Researcher: A lone tryptophan lies among the strands of this site on Internalin B, the i-InlB2 protein from Microscilla marina.

The target sequence is: MMSMGCKRGKLDIDHVQHLEEKYKQYAKGEIDYSLNQTQKVWRISISNIPLKKIPSEICDLDALTMISLHNTEINQVPEICNSNKVETLHLTNSQISGKVTLPKSFARLKVLRLYSFKAKINNIYFPKDCLLEQIYLMHNDLKTINDSFSNLKKVKKLYLDGNKFKDIDLRSLKTLKTVYLYNNPIKDTTAIKLRHKGVKFYF

The starting nanobody, numbered sequentially along its chain, is: DVQLQASGGGSVQAGGSLRLSCVASQNIDSAFSLGWYRQVPGSQRERVALINPTYTRYAGSVEGRFTISRDNAKNSIYLQMNNLKPEDSAVYYCRATFEDEYWGQGTQVTVSS

How do they meet?

Modeller: The structures here are modelled, so every effect on binding is a prediction too. The binder's CDR2 lies over target Asp32, Arg43 and Ser45, near that tryptophan, Trp42. CDR1 reaches target His70, Tyr115 and His139, and CDR3 rests on target Phe117. Each round mutates the nanobody and is compared with the reference, the best design so far.

Researcher: Round one changes proline 53 to phenylalanine in CDR2 and glutamate 99 to arginine in CDR3. What happens?

Modeller: The pair outperforms the starting design in silico and becomes the reference. Pro53 touches only target Arg113, whereas the larger ring also covers His90 and Thr92. Arg99 keeps the contact with target Phe117 and adds Lys118, while binder Arg57 loses its hydrogen bond to Ser34. Broader packing probably helps, though the mutations share the credit.

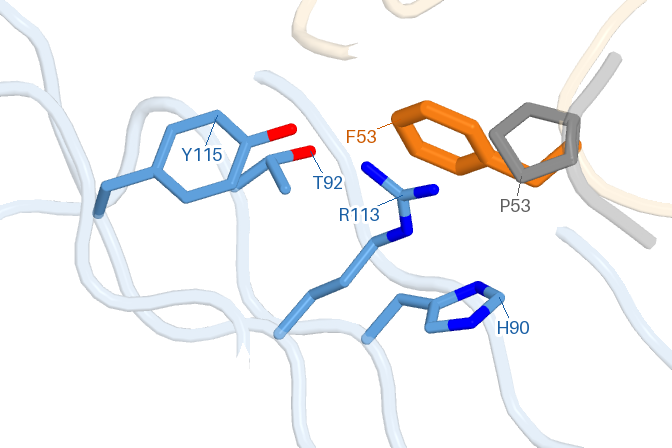
Proline 53 to phenylalanine near target His90, Thr92 and Arg113, with the old side chain gray, the new one orange and target residues blue. In every panel, a dashed line is a polar contact in that particular model; the text follows the consensus of the predictions, so the two can differ.

Researcher: What about serine 30 to tyrosine in CDR1, with asparagine 52 to glutamate and tyrosine 55 to phenylalanine in CDR2?

Modeller: That underperforms in silico. Tyr30 hydrogen-bonds to target Asp161, giving up serine's bond to His139 and its packing on Tyr115. Asn52 only grazes target Ser45, while Glu52 bonds to it and forms a salt bridge with Arg43. Phe55 trades target Asp32 for Ser34 and Trp42. Packing on target Thr92 and Met66 also disappears, which may outweigh the gains.

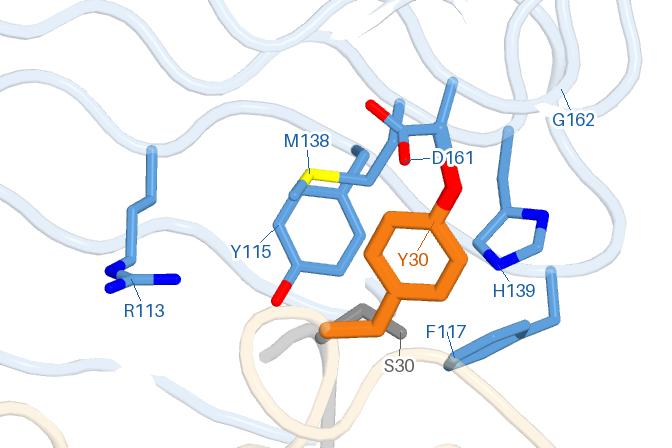
Serine 30 to tyrosine beside target Tyr115, Met138, His139 and Asp161.

Researcher: And serine 30 to phenylalanine with tyrosine 55 to tryptophan?

Modeller: It underperforms badly in silico, with no reliable placement on the target. Phenylalanine lacks the hydroxyl that serine offers target His139, and tryptophan may be too bulky beside Arg43, but neither explanation is tested separately.

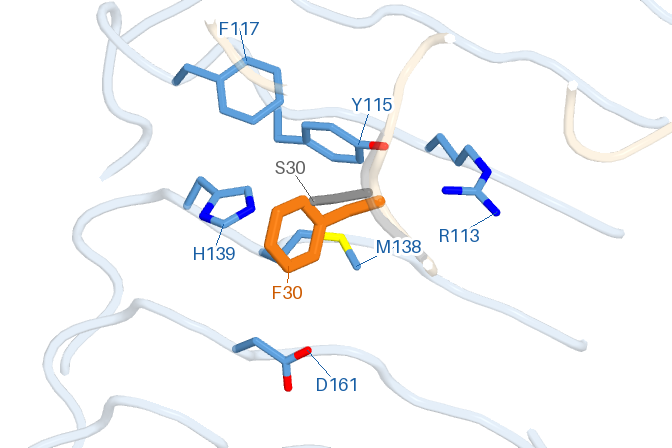
Serine 30 to phenylalanine, overlaid on the reference pose near target Tyr115 and His139.

Researcher: Suppose phenylalanine 32 goes to tryptophan in CDR1, and phenylalanine 98 to tyrosine in CDR3?

Modeller: In silico, this underperforms by a wide margin, and its docking is uncertain. In the reference, binder Phe32 lies against target Ser47 and His70, and Phe98 against Phe117. Both replacements are larger and more polar, which a close fit might not accommodate.

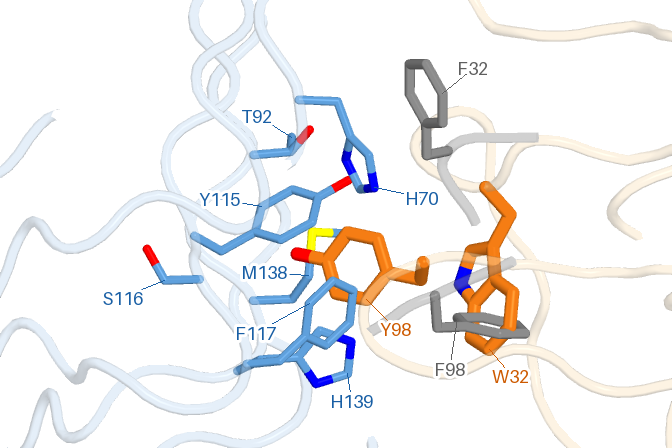
Phenylalanine 32 to tryptophan and phenylalanine 98 to tyrosine, superimposed on the reference pose by target His70 and Phe117.

Researcher: How does phenylalanine 32 to leucine fare with phenylalanine 53 to aspartate?

Modeller: The variant heavily underperforms in silico and finds no convincing pose. It removes the rings that cover target His70 and His90. Aspartate could in principle pair with target Arg113, but offers little surface for packing.

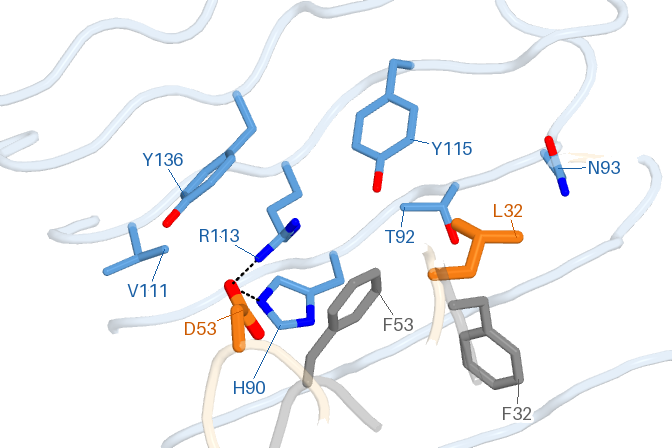
Phenylalanine 53 to aspartate and phenylalanine 32 to leucine, with target His90, Thr92 and Arg113.

Researcher: What comes of serine 30 to tyrosine and asparagine 52 to glutamate, now with arginine 57 to lysine in CDR2?

Modeller: This outperforms the reference by a large margin in silico, and all three carry forward. The pose shifts. Glu52 bridges to target Arg43 and hydrogen-bonds to Ser45 and Ser68, an apt use of a carboxylate. Tyr30 touches just His139 on the target. Lys57, like the arginine, pairs with target Asp32 and bonds to the Tyr33 backbone, still near the positive Arg43.

Elsewhere, binder Arg47 gains a salt bridge to target Asp32, and Tyr55 leaves that aspartate for Ser34 and Trp42. Binder Asp29 loses its backbone bond to Arg113. Round two shares the mutations at 30 and 52, so their value seems to depend on the residues at 55 and 57.

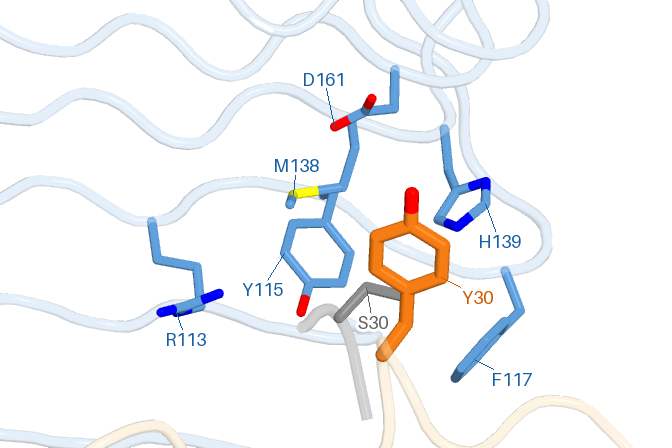
Serine 30 to tyrosine among target Tyr115, Phe117, Met138 and His139.

Researcher: Take phenylalanine 32 to histidine, plus arginine 95 to serine and phenylalanine 98 to tryptophan in CDR3. What follows?

Modeller: It underperforms severely in silico. His32 stays on target His70 and hydrogen-bonds to Ser47, and Trp98 preserves the old contacts with His70 and Phe117. Ser95, however, loses the arginine's salt bridge to target Glu30. That is a plausible cost, though the ring swaps may contribute.

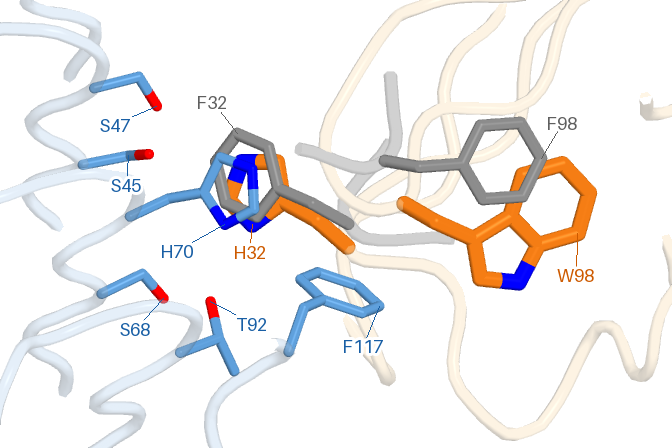
Phenylalanine 32 to histidine and phenylalanine 98 to tryptophan near target Ser47, His70 and Phe117.

Researcher: And within CDR1, tyrosine 30 to phenylalanine with phenylalanine 32 to proline?

Modeller: Together they greatly underperform in silico. Phe30 spreads from target His139 onto Tyr115, Phe117 and Met138, while Pro32 keeps His70 but exchanges Ser47 for Phe117. Extra contacts need not mean a better design. Proline may restrict the loop, and it cannot supply a flat aromatic face.

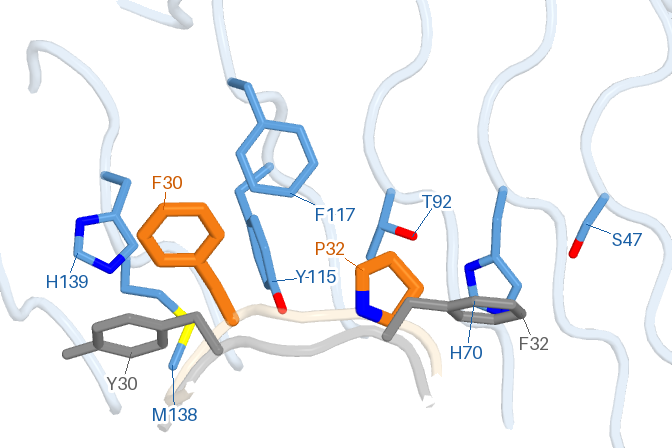
Tyrosine 30 to phenylalanine and phenylalanine 32 to proline by target Ser47, His70, Tyr115 and His139.

Researcher: What of aspartate 29 to serine in CDR1 and glutamate 101 to isoleucine in CDR3?

Modeller: The result outperforms in silico and is the new reference. Position 29 has no lasting target contact before or after. Binder Glu101 sits near target Glu30, whereas the neutral isoleucine just brushes Glu30 and Asn48. Relief of that repulsion is a likely benefit, even though binder Phe98 slips off Phe117 and Arg99 loses a backbone bond to Asn71.

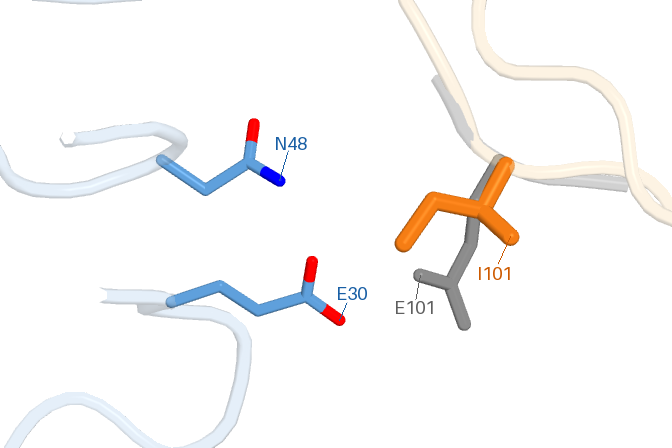
Glutamate 101 to isoleucine next to target Glu30 and Asn48.

Researcher: How about tyrosine 30 to phenylalanine with phenylalanine 53 to arginine?

Modeller: This sharply underperforms in silico, and no dependable pose emerges. Binder Tyr30 rests on target Met138 and His139 in the reference, as phenylalanine also could. Arginine at 53 looks more disruptive, since it would put a positive charge where the ring lies against target Arg113.

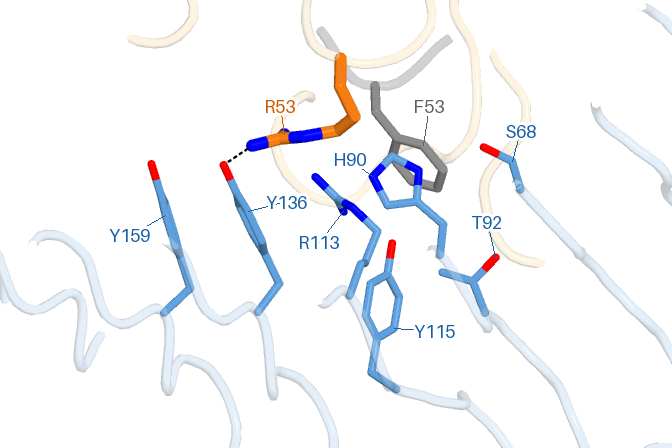
Phenylalanine 53 to arginine near target His90, Thr92 and Arg113.

Researcher: And tyrosine 30 to histidine with tyrosine 55 to proline?

Modeller: The design underperforms markedly in silico, leaving its position unresolved. Histidine offers target Met138 a smaller, more polar ring. Proline removes the ring lying on target Trp42 and Arg43, along with the hydroxyl bonded to Ser34, and might distort CDR2.

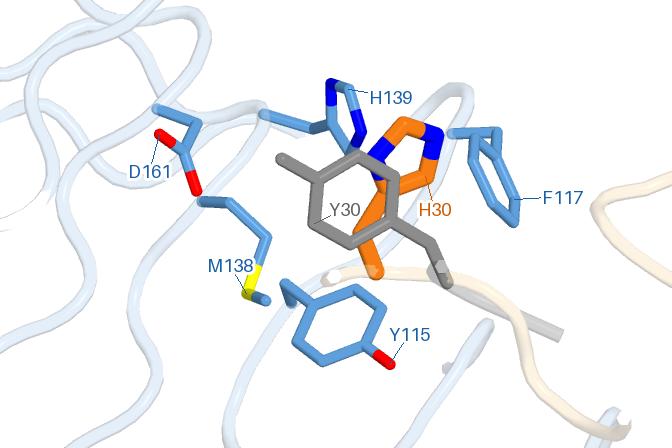
Tyrosine 30 to histidine beside target Met138 and His139.

Researcher: What if tyrosine 30 and tyrosine 55 both go to phenylalanine?

Modeller: That roughly ties in silico, so the reference stays. Phe30 keeps target Met138 but not His139. Phe55 loses the bond to target Ser34 yet stays on Trp42 and Arg43, and binder Arg99 regains its bond to Asn71. Both hydroxyls appear dispensable here, which points suspicion at the mutations accompanying Phe30 in rounds eight and ten.

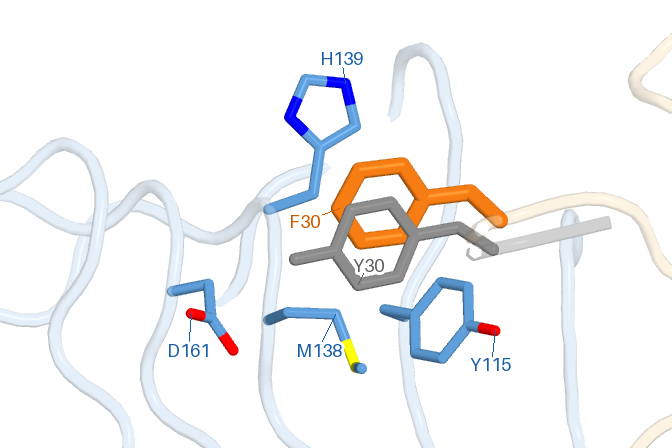
Tyrosine 30 to phenylalanine with target Tyr115, Met138 and His139.

Researcher: Consider tyrosine 55 to threonine, arginine 95 to serine and phenylalanine 98 to tyrosine. How do they do?

Modeller: They underperform by a long way in silico. Thr55 retains target Arg43 but loses Trp42 and Ser34, and Ser95 again forfeits the bridge to target Glu30. Tyr98 keeps the backbone bond to target His70 and adds packing on Phe117, apparently too little to compensate.

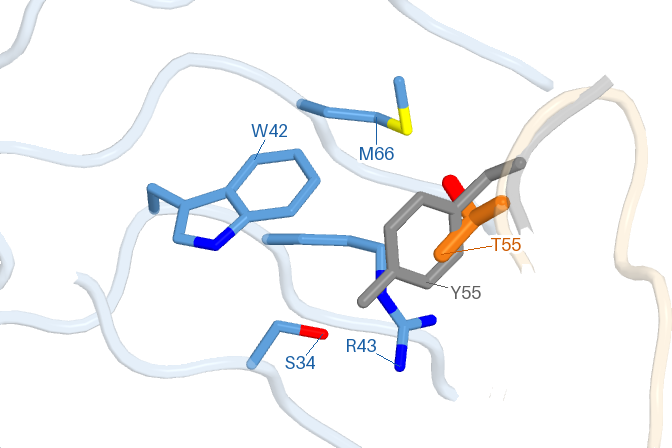
Tyrosine 55 to threonine near target Ser34, Trp42 and Arg43.

Researcher: And tyrosine 30 to phenylalanine, phenylalanine 53 to glutamate and phenylalanine 98 to histidine?

Modeller: In silico, the combination underperforms steeply. Glu53 forms a salt bridge with target Arg113 and bonds to Tyr136, but leaves Thr92. Phe30 drops target His139 and gains backbone bonds to Arg113 and Tyr115. His98 touches target Phe117 but loses the backbone bond to His70. Binder Phe32 also leaves target Ser47, and Glu52 releases Ser68, so the new bridge may come at the expense of the surrounding fit.

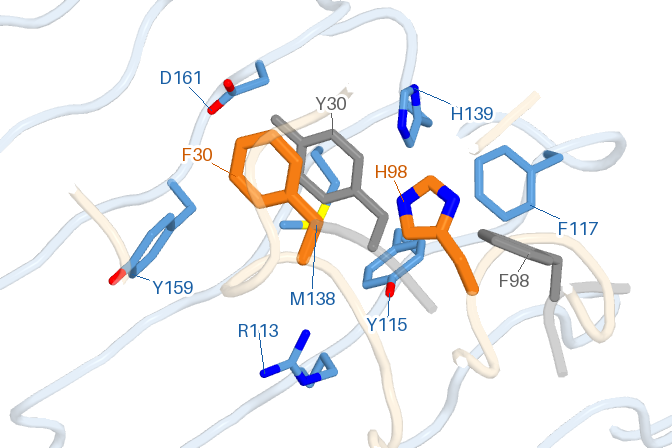
Tyrosine 30 to phenylalanine and phenylalanine 98 to histidine among target Arg113, Tyr115, Phe117 and Met138.

Researcher: What happens with alanine 31 to phenylalanine in CDR1 and tyrosine 55 to phenylalanine?

Modeller: This one outperforms in silico, and both mutations enter the reference. Neither residue at 31 holds a target contact, and Phe55 keeps target Trp42 and Arg43 while losing the Ser34 bond. Binder Tyr30 and Phe98 now pack on target Phe117, and the Phe98 backbone bonds to Asn71. Phe31 may reposition the loops, but its own contacts cannot explain the gain.

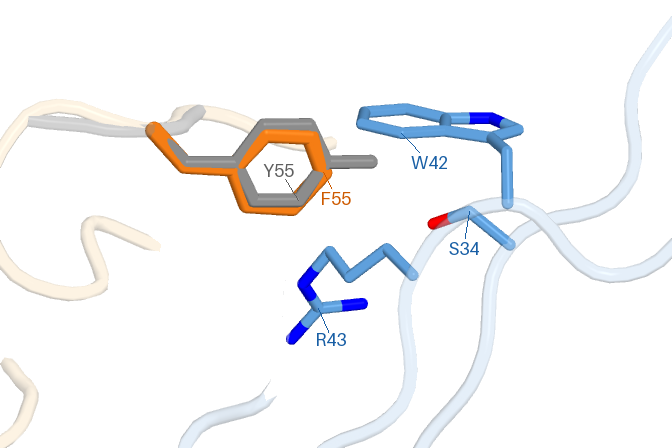
Tyrosine 55 to phenylalanine against target Ser34, Trp42 and Arg43.

Researcher: And phenylalanine 98 to valine with isoleucine 101 to aspartate?

Modeller: The pair underperforms in silico. Val98 keeps target His70 and Phe117 but loses the bond to Asn71. Asp101 gives up isoleucine's packing on target Lys28 and returns a negative charge beside Glu30, probably reviving the repulsion. Binder Asp100 also loses its bridge to Lys28, and Tyr30 leaves Phe117.

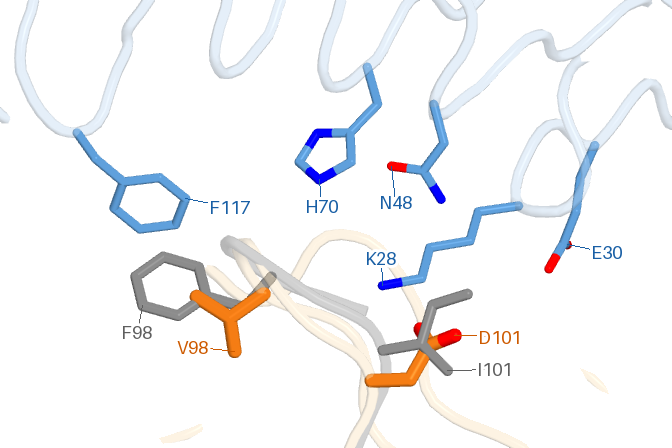
Phenylalanine 98 to valine and isoleucine 101 to aspartate near target Lys28, Glu30 and Phe117.

Researcher: Which design is best overall?

Modeller: The one from round fifteen, which far outperforms the start in silico and has a confidently modelled interface. It carries Ser29, Tyr30, Phe31, Glu52, Phe53, Phe55, Lys57, Arg99 and Ile101.

Its sequence is: DVQLQASGGGSVQAGGSLRLSCVASQNISYFFSLGWYRQVPGSQRERVALIEFTFTKYAGSVEGRFTISRDNAKNSIYLQMNNLKPEDSAVYYCRATFRDIYWGQGTQVTVSS

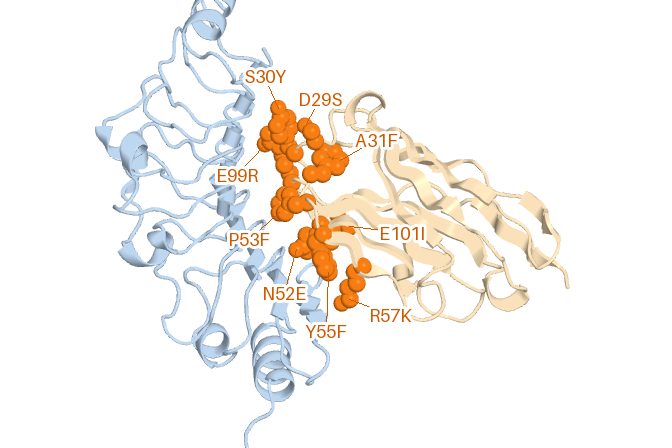
The final complex, with the target pale blue, the binder pale orange and side chains that differ from the start as orange spheres.

Researcher: What does this target want from a binder?

Modeller: The predictions favor aromatic packing combined with matched charges, though grouped mutations leave individual contributions uncertain. They favor phenylalanine at binder 32 against target Ser47 and His70, at 53 across His90, Thr92 and Arg113, and at 98 by Phe117. Tyrosine or phenylalanine suits 30, by target Met138, and 55, on Trp42 and Arg43.

For charge, the preferred design sets binder Glu52 against target Arg43, binder Arg47 and Lys57 against target Asp32, Arg95 against target Glu30, and Asp100 against target Lys28, with a neutral residue at 101. The predictions argue against a charge at 53, an acid at 101, replacing Phe32, and shrinking the side chains at 55 or 95.